# Designing a minibinder for DNA polymerase III subunit epsilon

The target was DNA polymerase III subunit epsilon from Thermotogota, or possibly one domain of it.

Target sequence: MIWNDTLFFVVDTETTGTDPFGGDRIVEIAAVPVFKGKIFMNKAFHSLVNPHVRIPALIQKVHGITNEEIEEAPDMGTVYENFRDYVKGSVLVFHNANFDLAFLDMMAKETGNFPITNFYIDTLDISEEIFGRPHSLKWLCERLGIKDKIEHRALLDAKVTAKVFVRLIRLLGEHKVDDFIRRKRG

Starting binder: MGVTLEDFAEPSPEELEMLAKMTPEERQRYADEQFAEFREASARAKRRVRRIVRYFETGIILSEDDD

Co-folded model of the target and the binder:
Amino acid sequence: MIWNDTLFFVVDTETTGTDPFGGDRIVEIAAVPVFKGKIFMNKAFHSLVNPHVRIPALIQKVHGITNEEIEEAPDMGTVYENFRDYVKGSVLVFHNANFDLAFLDMMAKETGNFPITNFYIDTLDISEEIFGRPHSLKWLCERLGIKDKIEHRALLDAKVTAKVFVRLIRLLGEHKVDDFIRRKRG
Amino acid sequence: MGVTLEDFAEPSPEELEMLAKMTPEERQRYADEQFAEFREASARAKRRVRRIVRYFETGIILSEDDD
């Protein structure tokens, strides 16, 4: 059964804005592993990223990451290579995958790296199957009884997304998880 | 030393009931077992990717004996 044999990594990012083609970049990335319905927080990947792009003041108010913090962070190339190697061979899980994948693709492109080619799941697709709509992460937390708050920080929000993912699969049925695995489109 | 139950989250209700009946030593052993399964899964995933990449580069299918 795919659920019991597959390593999942739940990924979340924080960025300088919403448009990677307009110059916005990742400033924080986390990946939280899920295996057999258990979340292994002590094996999470987490890094700040120095993209050499400033964080606008309004965006700093959202996630609290300062320009001073990212100046001390590892460069995009270092973080991307470490992230890619860490999650190699796993199925990635996102809430709203197109957002994070666009930023990861830009990160790969600008650092001269191979793109992420992992299969992935979008929790929006599972939400649509179970609840009829691609609900927000906050809505899903409330509906599923998850009391954790969304903090707009990659590690904490990846943990929340991992809890959502596990509970959605428990509702869906473990044998159906394969129906939601996607290959990244060109 | 090593992995504890606090190192992973989201136990099922059935798992929580089982853990509540364990001694501290039994809980540690259970945690060690879960972590060992995770490490094995992680290693298998990485070996599979290496074999696929090698095959496309060389046409040679590598043995699974080292898994």

All structures and outcomes here are computed predictions, and none was checked by experiment.

## Along the binder's helices

The first design made the replacement Phe38Asn in the binder's second helix. The starting binder could not be placed reliably on the target, so Phe38 had no known partners. The variant was predicted to bind more weakly than the parent, meaning the best design so far. Its placement was also uncertain, leaving the loss unexplained.

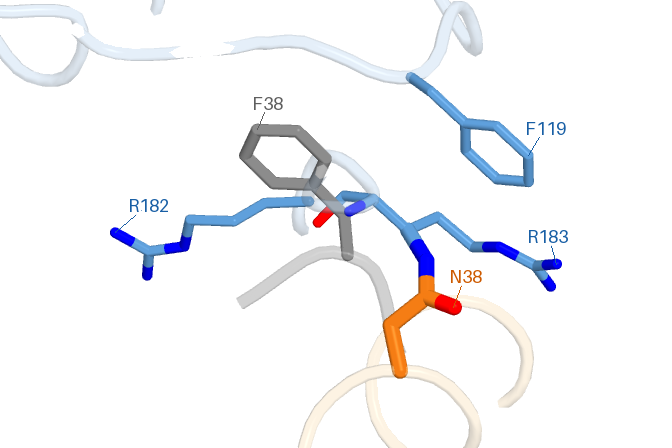
Phe38Asn near target Phe119, Arg182 and Arg183, with the old binder overlaid on the new pose, the old side chain gray, the new one orange and target residues blue. In every panel, a dashed line is a polar contact in that particular model; the text follows the consensus of the predictions, so the two can differ.

Ala41Tyr put a large aromatic group one turn farther along, where the alanine's contacts were likewise unknown. Predicted binding decreased. No dependable arrangement emerged to show why.

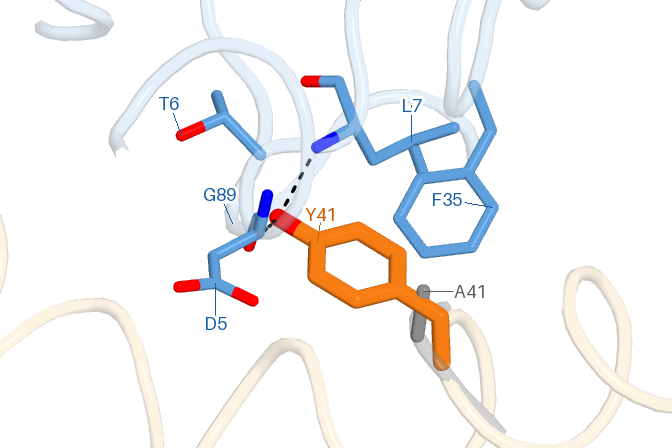
Ala41Tyr beside target Asp5, Thr6, Leu7, Phe35 and Gly89.

In the first helix, Glu15Leu exchanged an acid with no assignable partners for a hydrophobic residue. Against the parent, modelled binding was weaker. The complex again remained unresolved.

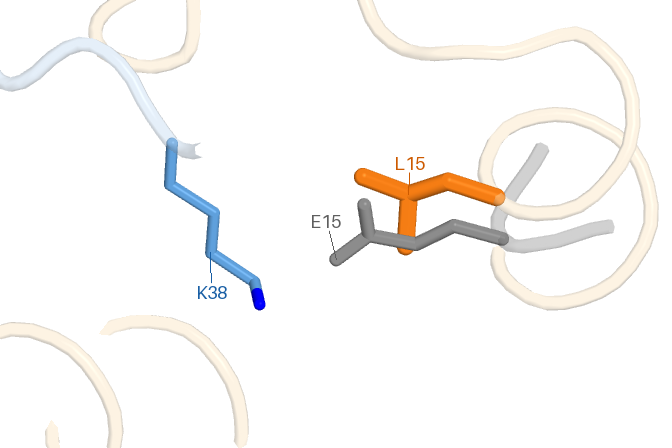
Glu15Leu beside target Lys38.

Ala41Ser added just a hydroxyl to the second helix of the still unplaced binder. This variant's computed hold on the target was weaker than the parent's. Neither a small nor a large hydroxyl-bearing residue had helped here, and no reliable contacts offered a reason.

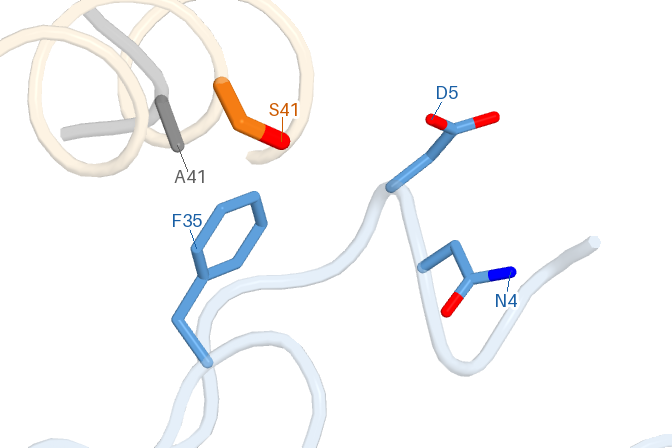
Ala41Ser near target Asn4, Asp5 and Phe35.

Phe38Ala trimmed the ring, whose partners were still unknown, to a methyl group. Predicted binding increased, and this design became the parent. The binder now took a defined position, with Ala38 against target Phe35. A small nonpolar side chain probably let the helix settle close to the target in a way that bulky phenylalanine and polar asparagine did not.

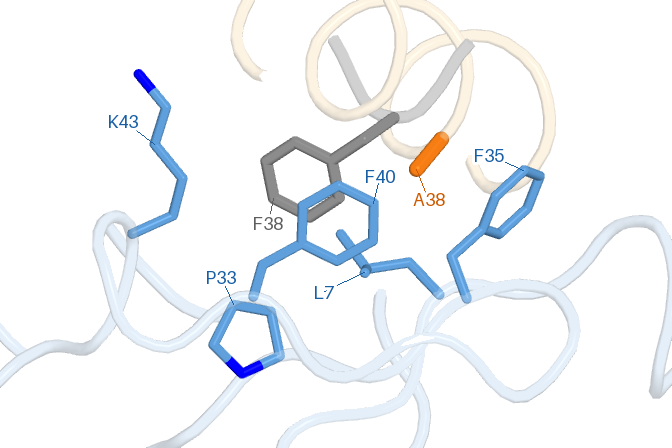
Phe38Ala among target Leu7, Pro33, Phe35, Phe40 and Lys43.

## The loop beside a target strand

Ala9Leu enlarged a binder loop residue that rested on target Ile39 and shared a backbone hydrogen bond with it. Compared with the parent, expected affinity was about equal. Leucine touched target Ile39, Met41, Lys159 and Lys163, but the hydrogen bond disappeared, as did a salt bridge from binder Glu6 to target Lys159. Gains and losses may have cancelled.

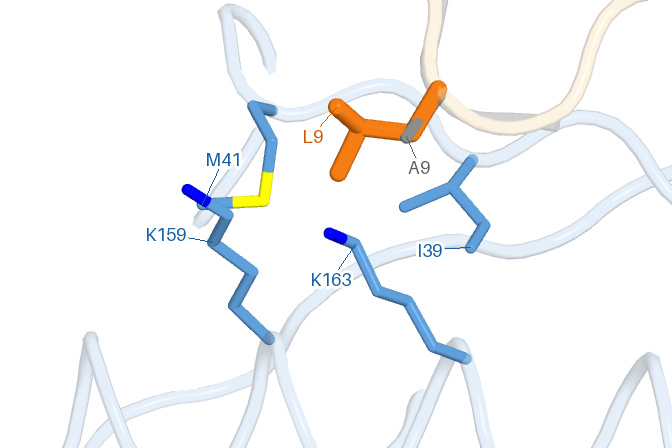
Ala9Leu with target Ile39, Met41, Lys159 and Lys163.

Ala9Met put a more flexible chain at the same spot. The variant was predicted to bind about as strongly as the parent, so alanine stayed. Methionine reached target Ile39 and Lys163, but backbone bonds to target Ile39 and Met41 were lost, along with polar links to target Lys36 and Lys38. Both larger residues seemed to trade backbone pairing for side-chain contact.

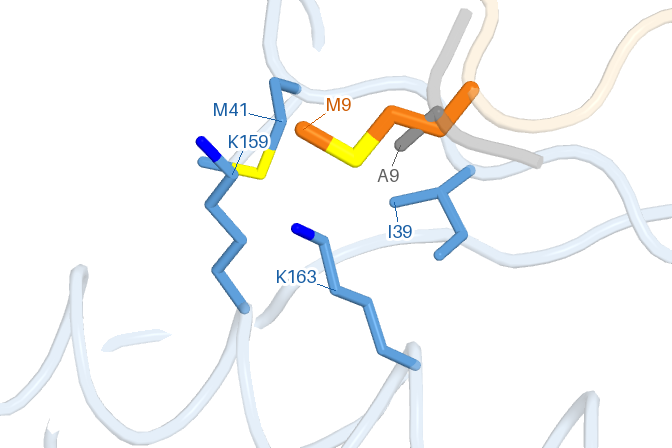
Ala9Met with target Ile39, Met41, Lys159 and Lys163.

## Charged positions on the second helix

Asp32Tyr replaced a binder acid that formed a salt bridge with target Lys43. Computed binding fell sharply. The binder no longer had a trustworthy placement, suggesting that this charge pair, which neutral tyrosine cannot make, had helped to anchor it.

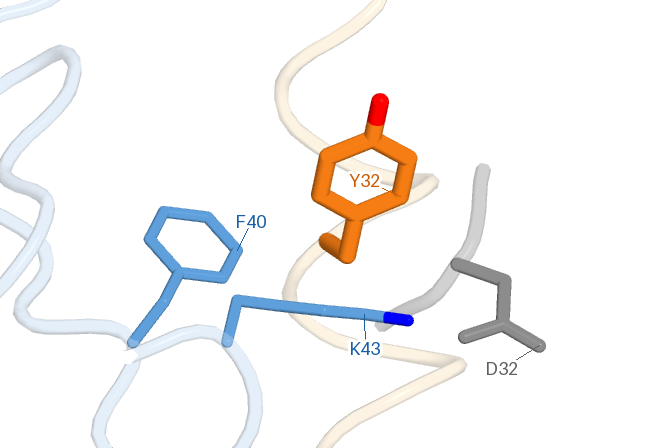
The Asp32Tyr variant overlaid on the parent's pose, near target Phe40 and Lys43.

Lys46Met removed the charge from a binder residue with no consistent partner. Relative to the parent, predicted binding was stronger, and the replacement was carried forward. Met46 lay against target loop residues Gly89 and Ser90, and binder Val49 and Ile52 gained contact with target Ile2, although salt bridges to target Lys36 and Lys159 were lost. An uncharged chain probably seated this part of the helix better.

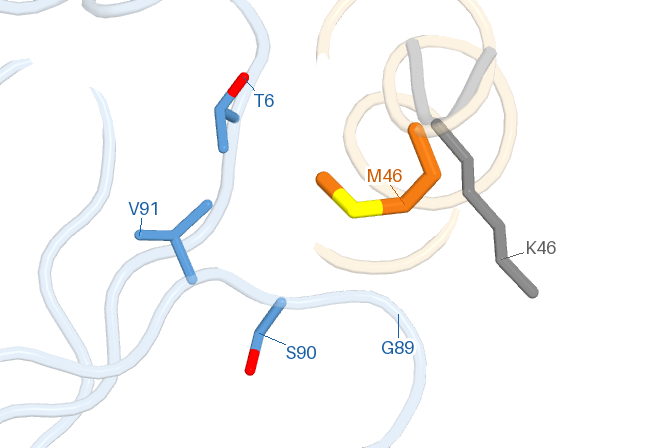
Lys46Met beside target Thr6, Gly89, Ser90 and Val91.

## The loop's acidic residues

Glu6Lys reversed the charge of a binder loop residue that now made no lasting contact. In this variant, modelled binding was weaker than in the parent. Lysine found no partner either, while distant contacts rearranged, with binder Phe35 leaving target Tyr86. Repulsion from target Lys159, the glutamate's earlier partner, is possible, but the contacts did not establish a cause.

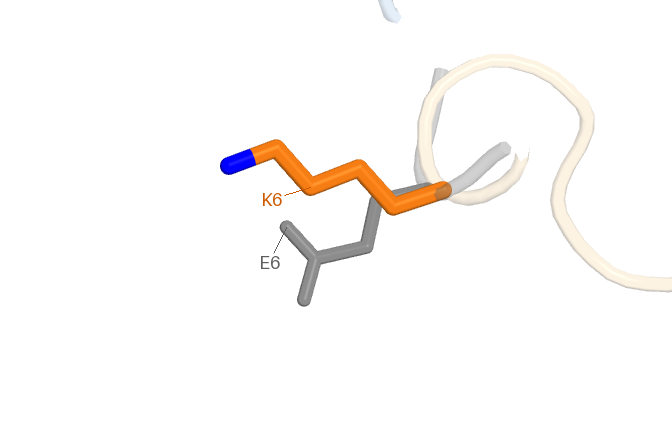
Glu6Lys, with no target residue near enough to draw.

Glu10Ala shortened the binder loop residue that formed a salt bridge with target Arg170. The predicted effect was a decrease in binding. Alanine made no stable contact, and packing shifted along the second helix. Giving up the bridge with nothing in its place may explain the cost.

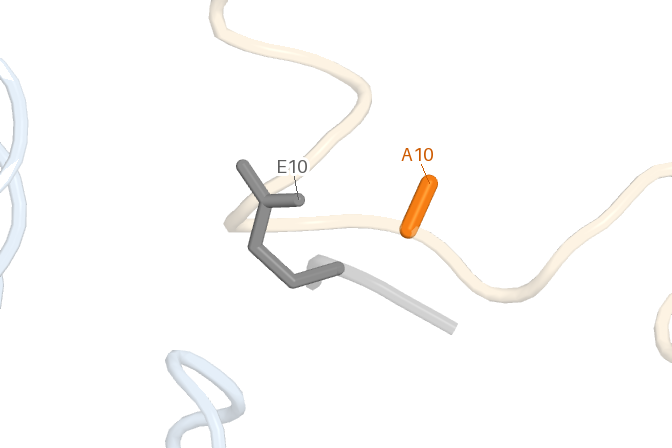
Glu10Ala, with the old binder overlaid on the new pose and no target residue within drawing range.

## The far end of the second helix

Phe56Trp enlarged a binder ring lying against target Asp178 and Asp179. Set against the parent, computed affinity was similar, and phenylalanine stayed. Tryptophan kept only the Asp179 contact; this acidic patch probably had little to offer a larger ring.

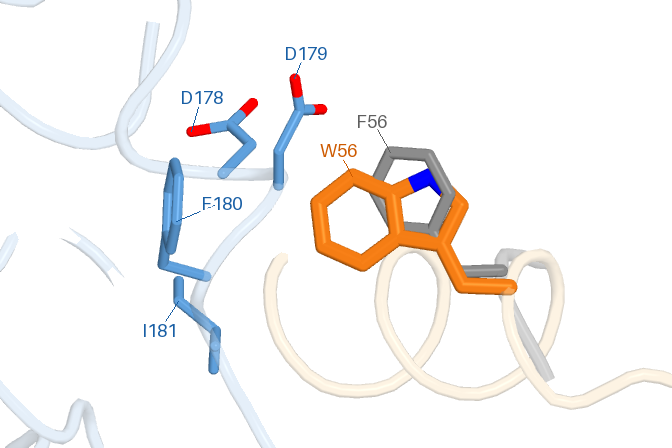
Phe56Trp near target Asp178, Asp179, Phe180 and Ile181.

Val49Met lengthened a binder side chain nestled among target Ile2, Phe119 and Ile181. The variant was expected to bind about as tightly as the parent and was set aside. Methionine kept the same hydrophobic partners, while neighbouring binder residues gained some contacts and lost others. The patch apparently accepted either size.

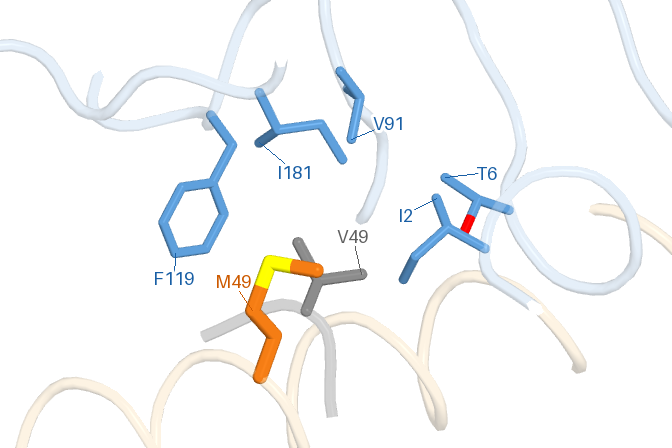
Val49Met among target Ile2, Thr6, Val91, Phe119 and Ile181.

## Around the target's strands

Glu10Trp put a large ring in place of the binder acid paired with target Arg170. Predicted binding showed essentially no change, and glutamate stayed. Tryptophan lost the bridge and only grazed target Ile39. Its bulk may have compensated where alanine could not, though so faint a contact hardly explains the result.

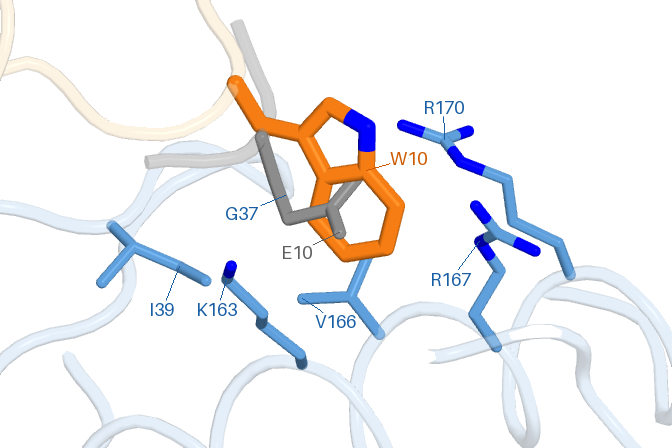
Glu10Trp near target Ile39, Lys163, Val166, Arg167 and Arg170.

Glu6Phe made the binder loop's unpartnered glutamate aromatic. Design and parent were roughly equivalent in modelled affinity, so the parent stood. The ring met target Phe40, but an added hydrophobic contact was apparently not enough here.

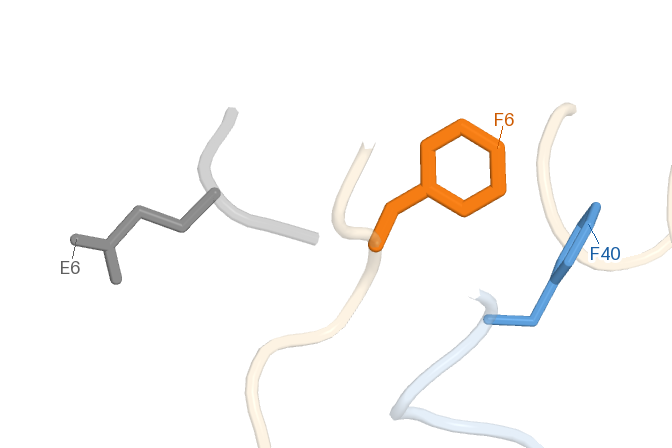
Glu6Phe beside target Phe40, with the old binder overlaid on the new pose.

Ala38Leu enlarged the second-helix residue resting on target Phe35. This variant was predicted to bind far more weakly than the parent. Leucine still touched that ring, but the binder shifted, and its Phe35, Ala41 and Ile52 lost contact with target Tyr86, Phe35 and Ile2, respectively. Together with the phenylalanine and asparagine results, this suggested room for only a very small side chain.

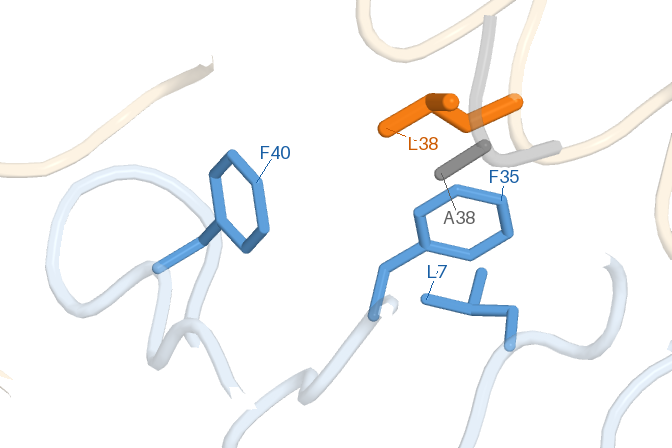
Ala38Leu with target Leu7, Phe35 and Phe40.

Pro11Phe replaced a binder loop proline that had no persistent contact with the target. Computed binding rose substantially, making this design the parent. Phe11 lay against target Lys38 and Phe40, while binder Asp7, Phe8 and Glu10 gained contacts with target Met41, Phe40 and Val166, respectively. A phenyl ring suits both an aromatic neighbour and lysine's hydrocarbon stem, and removing the rigid proline may also have let the loop fit more closely.

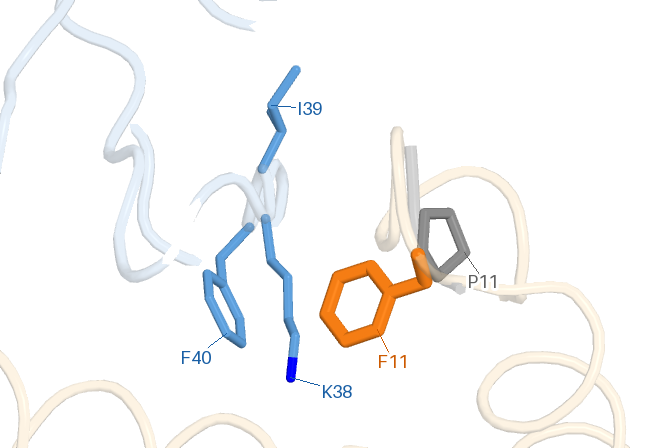
Pro11Phe beside target Lys38, Ile39 and Phe40.

Phe35Tyr added a hydroxyl to the binder's own Phe35, a second-helix residue surrounded by target Leu7, Phe9, Pro33, Lys43 and Tyr86. Next to the parent, predicted binding was weaker. Tyrosine lost target Phe9 and Tyr86, and although binder Arg39 gained contacts, others vanished in the loop and farther along the helix. This largely nonpolar pocket probably accommodated the hydroxyl poorly.

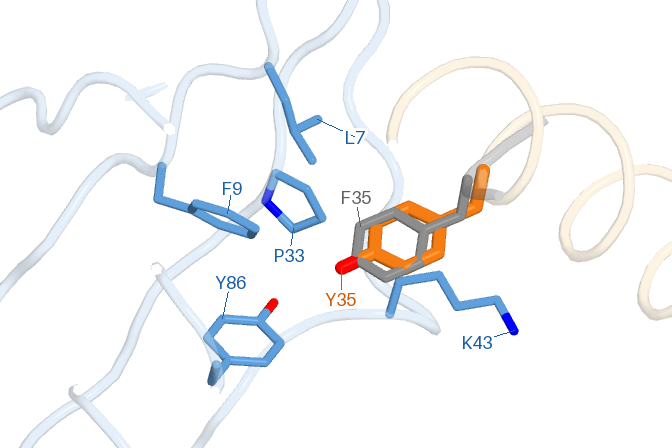
Phe35Tyr among target Leu7, Phe9, Pro33, Lys43 and Tyr86.

## The whole interface

The best design overall was Pro11Phe+Phe38Ala+Lys46Met, with a confidently modelled interface and far stronger predicted binding than the start.

Final binder: MGVTLEDFAEFSPEELEMLAKMTPEERQRYADEQFAEAREASARAMRRVRRIVRYFETGIILSEDDD

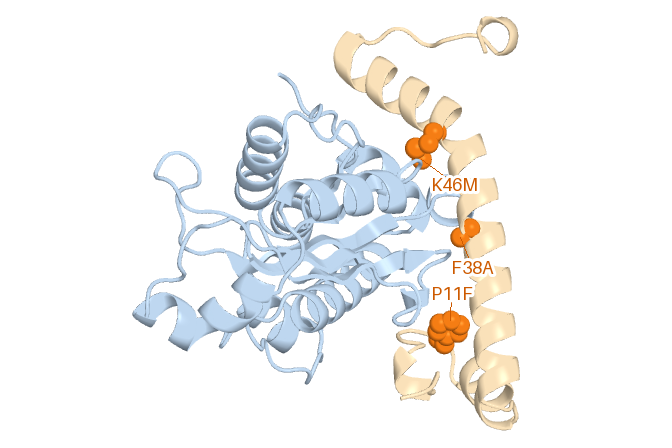
The final complex, with the target pale blue, the binder pale orange and the Pro11Phe+Phe38Ala+Lys46Met side chains as orange spheres.

The predictions favor a binder that lays a helix close against this target. Along that helix, they favor phenylalanine at 35 for the nonpolar pocket, tiny alanine at 38 against target Phe35, uncharged methionine at 46, and an acid at 32 facing target Lys43. Hydrophobic residues at binder positions 49, 52 and 53 cover target Ile2, Phe119 and Ile181.

In the binder's loop, the predictions favor backbone pairing from positions 7 and 9 to target Met41 and Ile39, with an aromatic ring at 11 against target Lys38 and Phe40. Glutamate at 10 suits target Arg167 and Arg170, although tryptophan was tolerated in an earlier parent.

Above all, the predictions argue against bulk at binder position 38 and trading the acid at 32 for tyrosine, followed by a hydroxyl on the ring at 35, lysine at 6 and alanine at 10. Larger side chains at 9, 49 and 56 offer no predicted advantage.